Q: The target is a DUF1652 domain-containing protein from Pseudomonas.

Target sequence: MYSKIELQRVLETAFLPSKCECASVANDSLSVKLINPHSGEIELYVAKIPLSDLATSRSIAQVVLSLKEQRDLMAQMTLSMRRLG

Starting minibinder: HYILEALMKIQAGEDVKEILSAIDYLAKVVKDVPKKIKEPLLKLAKVFLRNGHFSMSKKEKKKVKKKLKKLIKKLEKELSQ

Computed backbone of the complex, before any changes:
Amino acid sequence: MYSKIELQRVLETAFLPSKCECASVANDSLSVKLINPHSGEIELYVAKIPLSDLATSRSIAQVVLSLKEQRDLMAQMTLSMRRLG
Amino acid sequence: HYILEALMKIQAGEDVKEILSAIDYLAKVVKDVPKKIKEPLLKLAKVFLRNGHFSMSKKEKKKVKKKLKKLIKKLEKELSQ
């Protein structure tokens, strides 16, 4: 079982090179904000991930994989929309 | 851009009314967006349905998921033509 500090460090490392701003929300959840380190733009924001979804190395990996997929798809859409406009 | 704003609201998972309105908006405009936008939109909608972090009651989550399923069906139909 990870402490909140250990969990924050794991998440911050997992999302490199994106900057992860991870914060405690209530006693039982984390927020996750991913930021492009070059532009400063927000790549992804999830307001409330329950700590129960981050309880094991396997569940953390599953959440990280899902958030990386969302980040990549949002970036793809942003680029496509900028080229259309 | 309203499409990106709608997706950010669903992804954030905070406010059920905003999430439901965002899904309705996306379903309304899906016919008017190019294939390059429809494809990643479909993939995102599927990720939200399977792995979304929605902070709401079980009843409200069912309503969100039902609307997401409808959006996915519409996108699949549009892309299969």

A: Everything said here about binding comes from computed structures and predicted outcomes, not from measurements.

Q: What happens when the binder receives Glu14Tyr, Lys36Arg and Lys43Asn?

A: It is predicted to bind much more weakly, so the starting design remains the reference. Tyr14 still lies against target Ala47, and Asn43 against target Leu73. Lys36 only grazed target Ser80, whereas Arg36 rests on target Leu84. The binder's Pro40 loses target Gln76, but such modest shifts do not explain so large a loss.

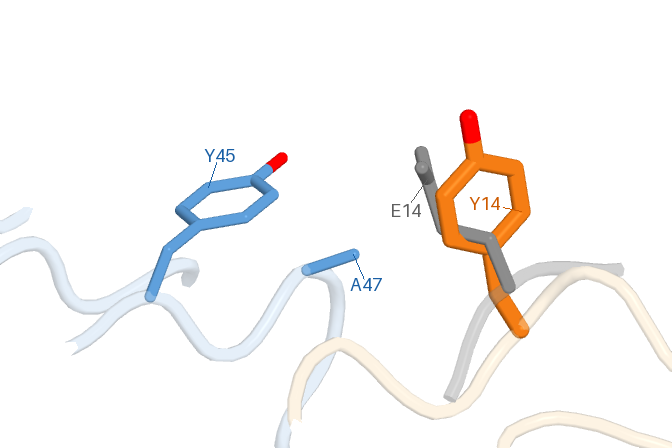
Glu14Tyr beside target Tyr45 and Ala47, with the old side chain gray, the new one orange and target residues blue. In every panel, a dashed line is a polar contact in that particular model; the text goes by what most predictions agree on, which may be fewer bonds.

Q: How about Ala12Leu, Glu14Gln, Ile37Thr and Leu44Thr?

A: This is a large predicted loss, and the mutant cannot be placed reliably on the target. In the reference, Ala12 packs against target Tyr45 and shares a backbone hydrogen bond with target Ala47, while Ile37 and Leu44 cover a largely nonpolar stretch of target helix. Polar threonines may suit that stretch poorly, though no single replacement can be blamed.

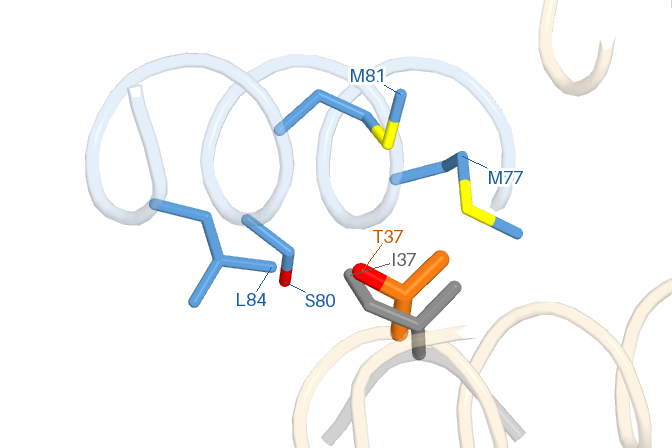
Ile37Thr with target Met77, Ser80, Met81 and Leu84.

Q: And Glu14Lys, Ile37Leu, Leu41Ile and His53Arg?

A: Together they are expected to hurt. Lys14 keeps target Ala47, and Leu37 and Ile41 both pack against target Met77. In a binder loop, Arg53 forms a salt bridge with target Asp53 but gives up the histidine's contacts with target Val46 and Val63. The new charge pair is not enough to rescue this combination.

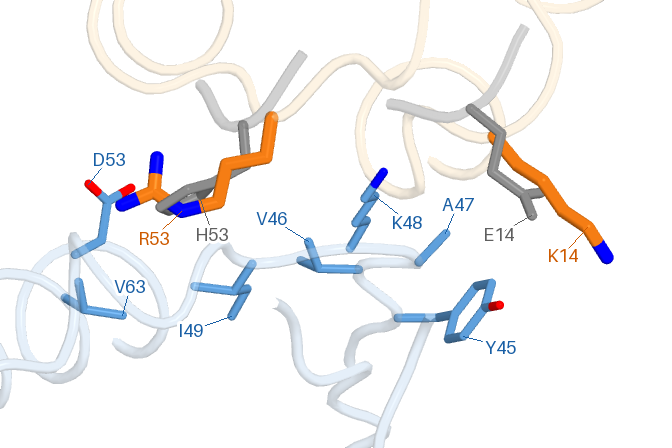
His53Arg and Glu14Lys near target Val46, Ala47, Ile49, Asp53 and Val63.

Q: What does Leu44Ile do alone?

A: The mutant is predicted to bind worse. From the binder's third helix, Leu44 reaches target Gln70, Leu73 and Met74; isoleucine keeps Leu73 and Met74. Both side chains are nonpolar and equal in size, so shape is the likely issue: branching close to the backbone may fit this helical site less well.

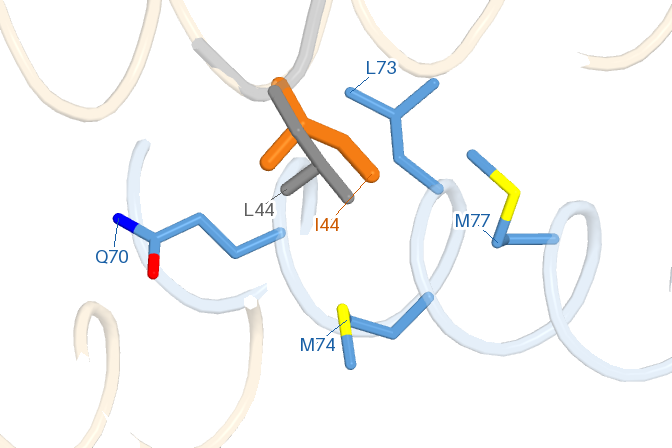
Leu44Ile facing target Gln70, Leu73, Met74 and Met77.

Q: What about Glu14Val, Lys36Ala and Pro40Ile?

A: The set is predicted to be harmless but no improvement, and only improvements are carried forward. Val14 stays on target Ala47, Ala36 has no lasting contact, and Ile40 covers target Gln76 and Met77 as proline did. Opposing effects could be hidden within the set.

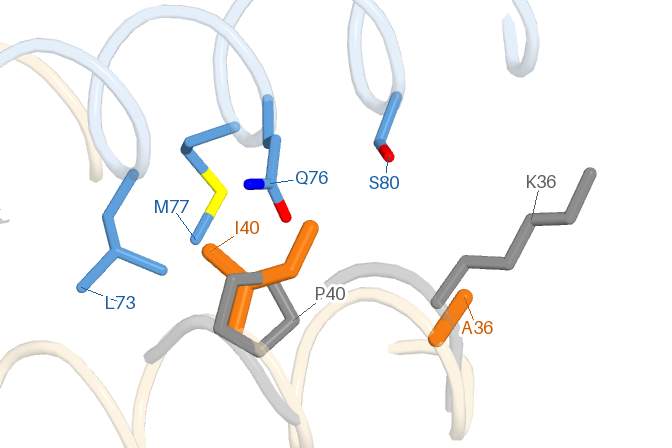
Pro40Ile and Lys36Ala near target Leu73, Gln76, Met77 and Ser80.

Q: How does the binder fare with Leu4Phe, Ala12Ser, Leu44Ala and Phe48His?

A: Predicted binding is about the same. Phe4, in the first helix, trades target Thr78 for Met74, and Ser12 preserves the backbone hydrogen bond. Ala44 retains only target Leu73, and His48 just brushes target Gln70. The binder's Met8 and Gln11 now also reach target Met74, perhaps making up for the smaller residue at 44.

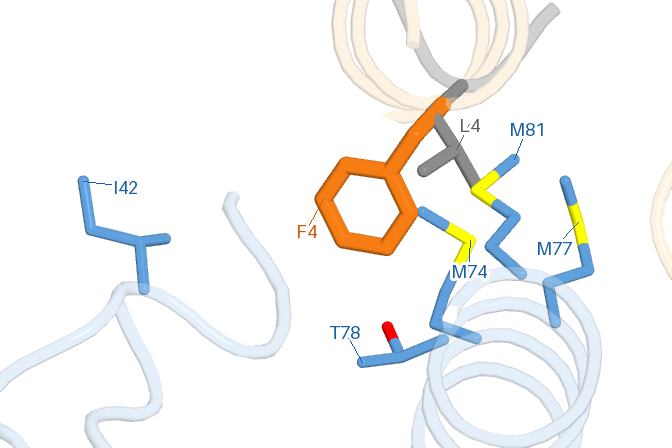
Leu4Phe among target Ile42, Met74, Thr78 and Met81.

Q: And with Ile3Asp, Leu7Ile, Pro34Lys and Pro40Asp?

A: That mutant is predicted to bind more weakly. Ile7 keeps leucine's partners, but Asp3 and Asp40 put charges against target Met81 and Met77, and Asp40 loses target Gln76. With Lys34 in place, neither that position nor the binder's Ile37 covers target Leu84. Poorer coverage of nonpolar surface is a plausible cause.

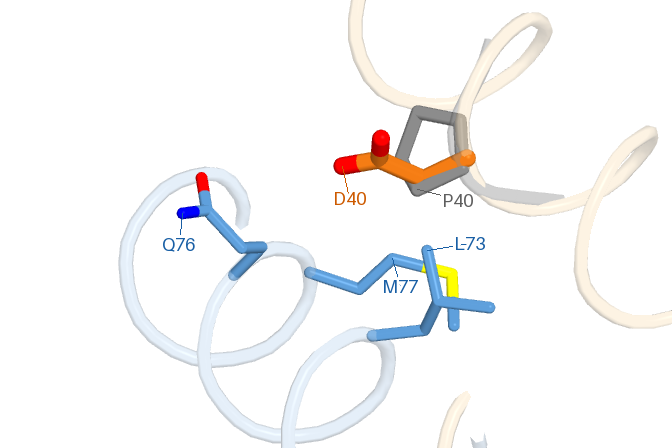
Pro40Asp beside target Leu73, Gln76 and Met77.

Q: What comes of Ile3Val, Glu14Ala and Pro40Glu?

A: No real change in binding is predicted. Val3 still meets target Met81, while Ala14 hardly reaches target Ala47. Glu40 keeps proline's packing and adds hydrogen bonds to target Gln76 and Ser80. Its greater length may let it find polar partners that aspartate missed, though the set gains nothing overall.

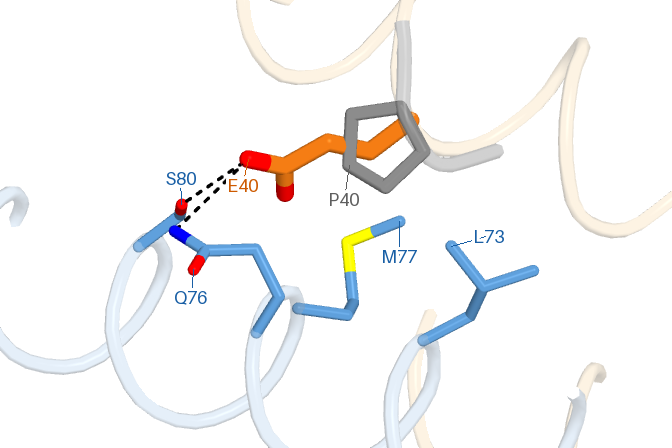
Pro40Glu with target Gln76, Met77 and Ser80.

Q: What about Ile3Val, Leu4Tyr, Leu7Thr and Leu41Gly?

A: These are predicted to be harmful. Val3 keeps target Met81 and Tyr4 shifts from target Thr78 to Met74, but the smaller, polar Thr7 loses target Met77. Gly41, like the leucine, scarcely contacts the target, yet glycine could destabilize the binder's third helix. The individual effects cannot be separated.

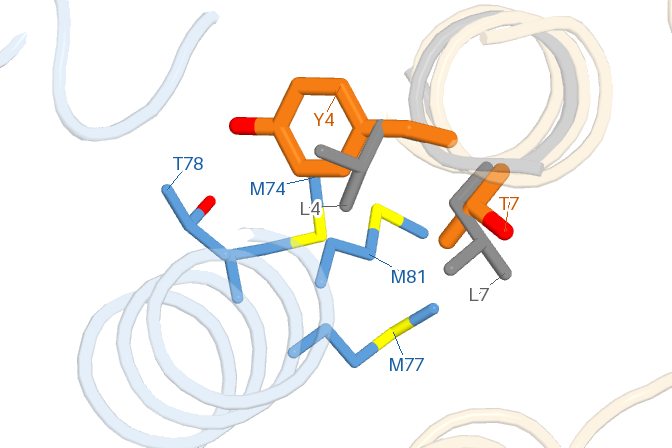
Leu4Tyr and Leu7Thr opposite target Met74, Met77, Thr78 and Met81.

Q: What does Pro40Ile do by itself?

A: It is predicted to bind better, and this mutant becomes the reference. Ile40 adds target Leu73 to Gln76 and Met77, and the binder's Ile37 gains Met77, although its Leu44 loses target Gln70. Isoleucine probably covers this nonpolar patch more fully and may ease the helix by replacing proline. Its earlier companions, Glu14Val and Lys36Ala, apparently masked the benefit.

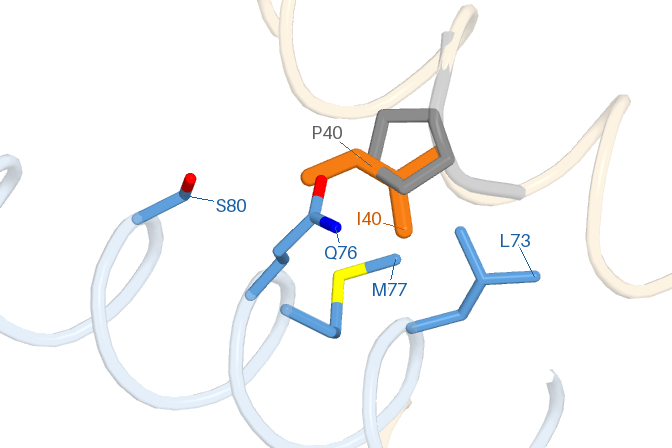
Pro40Ile against target Leu73, Gln76 and Met77.

Q: Starting from there, what about Leu44Phe?

A: This replacement is expected to hurt. Leucine packs against target Leu73 and Met74, whereas phenylalanine makes only glancing contact with them. The binder's Gln11 and Phe48 also lose their hold on target Gln70. The rigid ring seems to fit badly and disturb its neighbors.

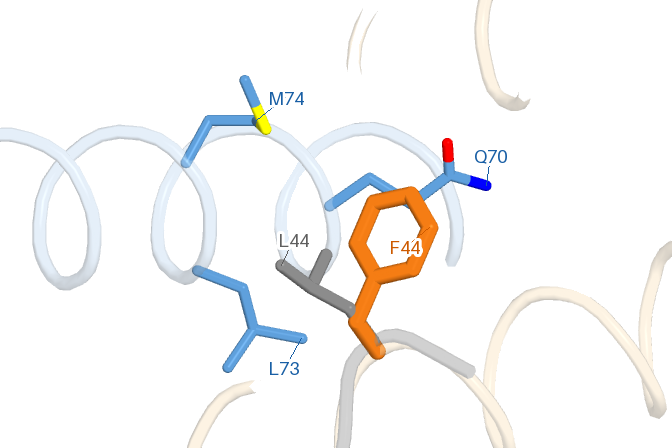
Leu44Phe near target Gln70, Leu73 and Met74.

Q: And Phe54Tyr?

A: Predicted binding is essentially unchanged, so Phe54 stays. Neither ring makes lasting contact with the target from this binder loop, which presumably leaves the added hydroxyl little to do.

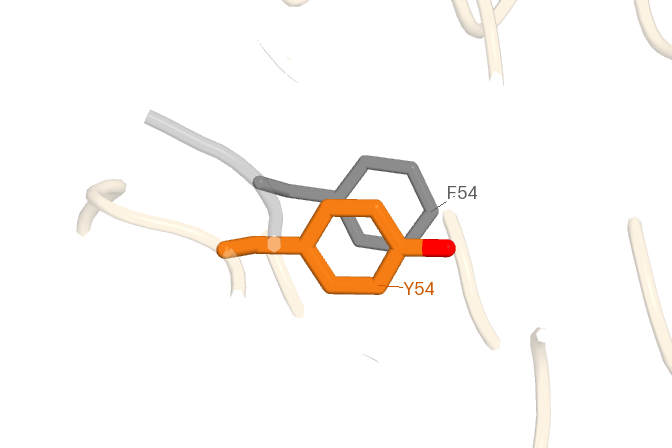
Phe54Tyr, with no target residue close enough to be drawn.

Q: Does Val47Ala make a difference?

A: It is predicted to be harmless, and is not kept. Valine in the third helix rests on target Glu69 and Gln70, which alanine only skims. That packing may matter little, or a new salt bridge from the binder's Arg50 to target Glu69 may compensate.

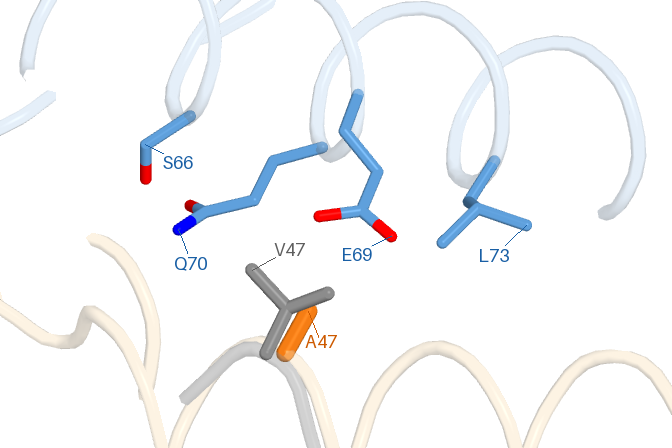
Val47Ala opposite target Ser66, Glu69, Gln70 and Leu73.

Q: What happens with His1Ser, Lys36Glu, His53Pro and Lys69Arg?

A: They bring a predicted gain, and all enter the reference. Lys36 hardly engaged the target, but Glu36 hydrogen-bonds to target Ser80, packs against Leu84 and forms a salt bridge with Arg83, whose positive charge should suit an acid. Ser1 settles on target Met81, and Arg69 stays off the interface. Pro53 gives up target Val46 and Ile49, which the binder's Phe54 now covers. The charge reversal is an appealing explanation, but it is not tested alone.

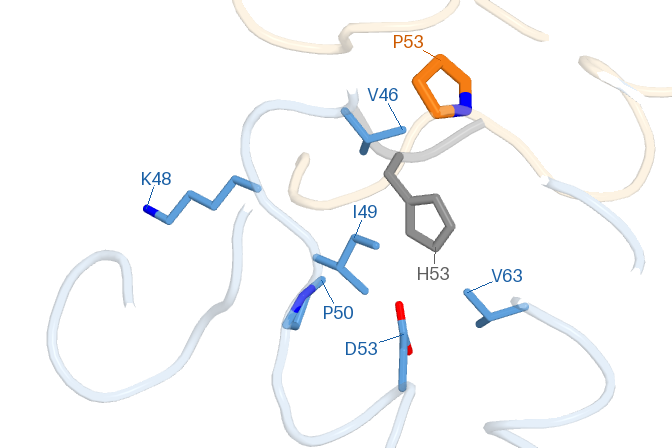
His53Pro near target Val46, Ile49, Pro50 and Val63.

Q: How about Leu7Met, Met8Arg and Lys35Arg?

A: Binding is expected to stay much the same, and the reference stands. Met7 offers similar nonpolar packing to leucine against target Met74 and Met77. Position 8 only brushes target Met74 with either side chain, and position 35 has no steady partner.

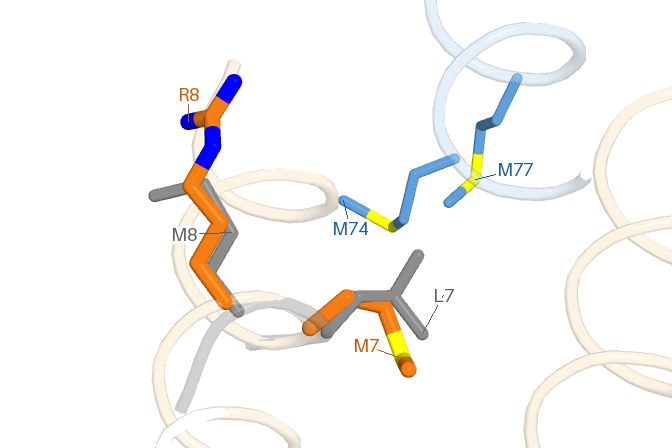
Leu7Met and Met8Arg beside target Met74 and Met77.

Q: What does Phe54Tyr do in this reference?

A: It is predicted to be neutral. The ring now sits at the interface, but tyrosine packs against target Val46 and Ile49 just as phenylalanine does, with no hydrogen bond seen for its hydroxyl.

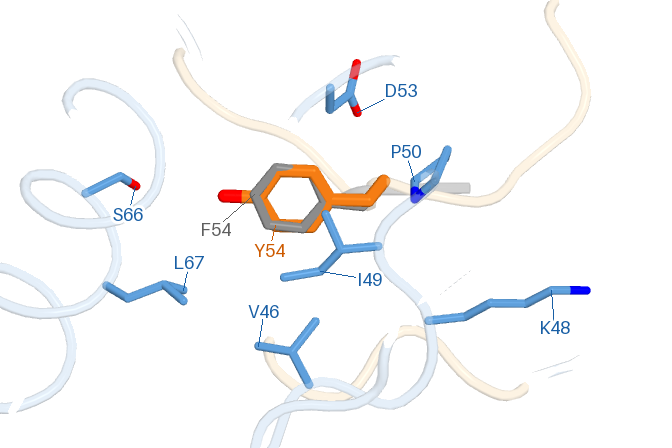
Phe54Tyr by target Val46, Lys48, Ile49 and Pro50.

Q: And Leu4Ile, Met8Arg and Phe48Gln?

A: This mutant is predicted to bind more tightly and becomes the reference. Ile4 keeps target Met77 and Met81, and Arg8 remains peripheral. Where Phe48 leaned on target Gln70, Gln48 hydrogen-bonds to it, while the binder's Gln11 gives up its own bond to Gln70 and packs against target Met74. Pairing two amides makes chemical sense, though the credit belongs to the whole set.

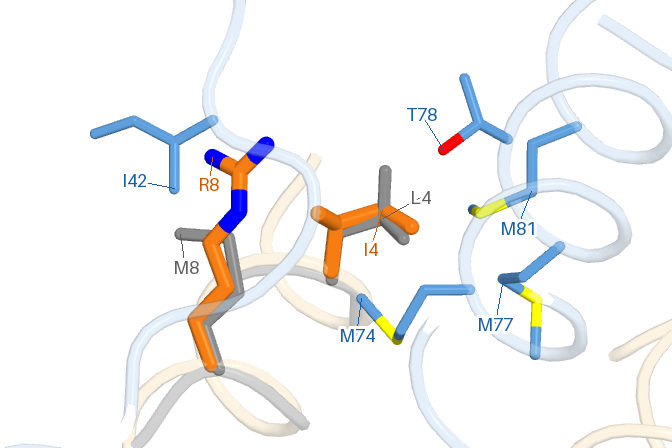
Leu4Ile and Met8Arg near target Ile42, Met74, Met77 and Met81.

Q: With those in place, what about Phe54Tyr?

A: Neither a gain nor a loss is predicted. Phe54 now spans target Val46, Ile49, Pro50 and Val63, and tyrosine keeps only Val46 and Ile49. A new hydrogen bond from the binder's Asn51 to target Ser66 may offset that.

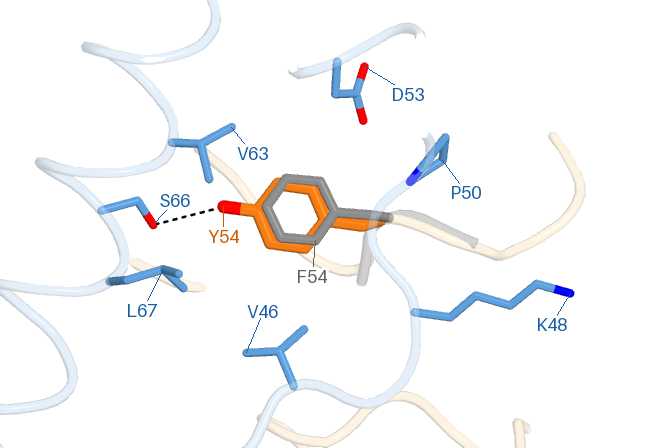
Phe54Tyr among target Val46, Pro50, Val63 and Ser66.

Q: And Leu7Met, Glu18Ile and Phe54Tyr together?

A: They are predicted to be harmless, and are not adopted. Met7 loses target Met77, Tyr54 again loses target Pro50 and Val63, and position 18 stays off the interface. Hydrogen bonds from the binder's Glu14 and Asn51 to target Tyr45 and Ser66, respectively, may balance the lost packing.

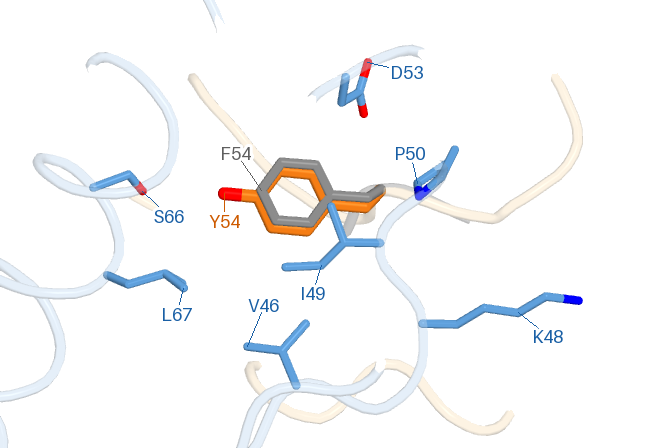
Phe54Tyr near target Val46, Ile49, Pro50 and Ser66.

Q: Which design is best overall?

A: The one carrying His1Ser, Leu4Ile, Met8Arg, Lys36Glu, Pro40Ile, Phe48Gln, His53Pro and Lys69Arg. It is predicted to bind much better than the start, with a confidently modelled interface.

Final sequence: SYIIEALRKIQAGEDVKEILSAIDYLAKVVKDVPKEIKEILLKLAKVQLRNGPFSMSKKEKKKVKKKLRKLIKKLEKELSQ

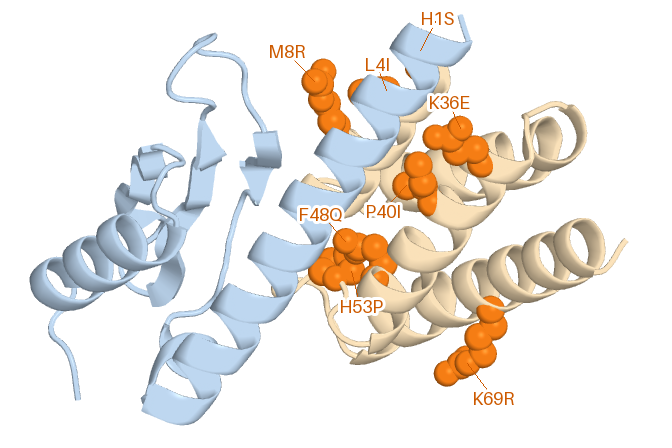
The final complex, with the target pale blue, the binder pale orange and side chains that differ from the start as orange spheres.

Q: What does this target want from a binder?

A: The predictions favor nonpolar side chains at binder positions 3, 4, 7, 37, 40 and 44, covering target Leu73, Met74, Met77, Met81 and Leu84. Isoleucine at 40 is the only replacement predicted to help on its own, and leucine at 44 does better than isoleucine or phenylalanine.

Around that patch, they favor matched polar partners: glutamate at binder position 36 for target Ser80 and Arg83, and glutamine at 48 for target Gln70, although both arrive with other replacements. A small residue at binder position 12 keeps backbone hydrogen bonding to the target strand, and either phenylalanine or tyrosine at 54 covers target Val46 and Ile49.

Combinations that put aspartate or threonine against the nonpolar patch, or glycine into the third helix, fare worse in the predictions and are best avoided. An extra salt bridge or hydrogen bond does not by itself guarantee a predicted gain.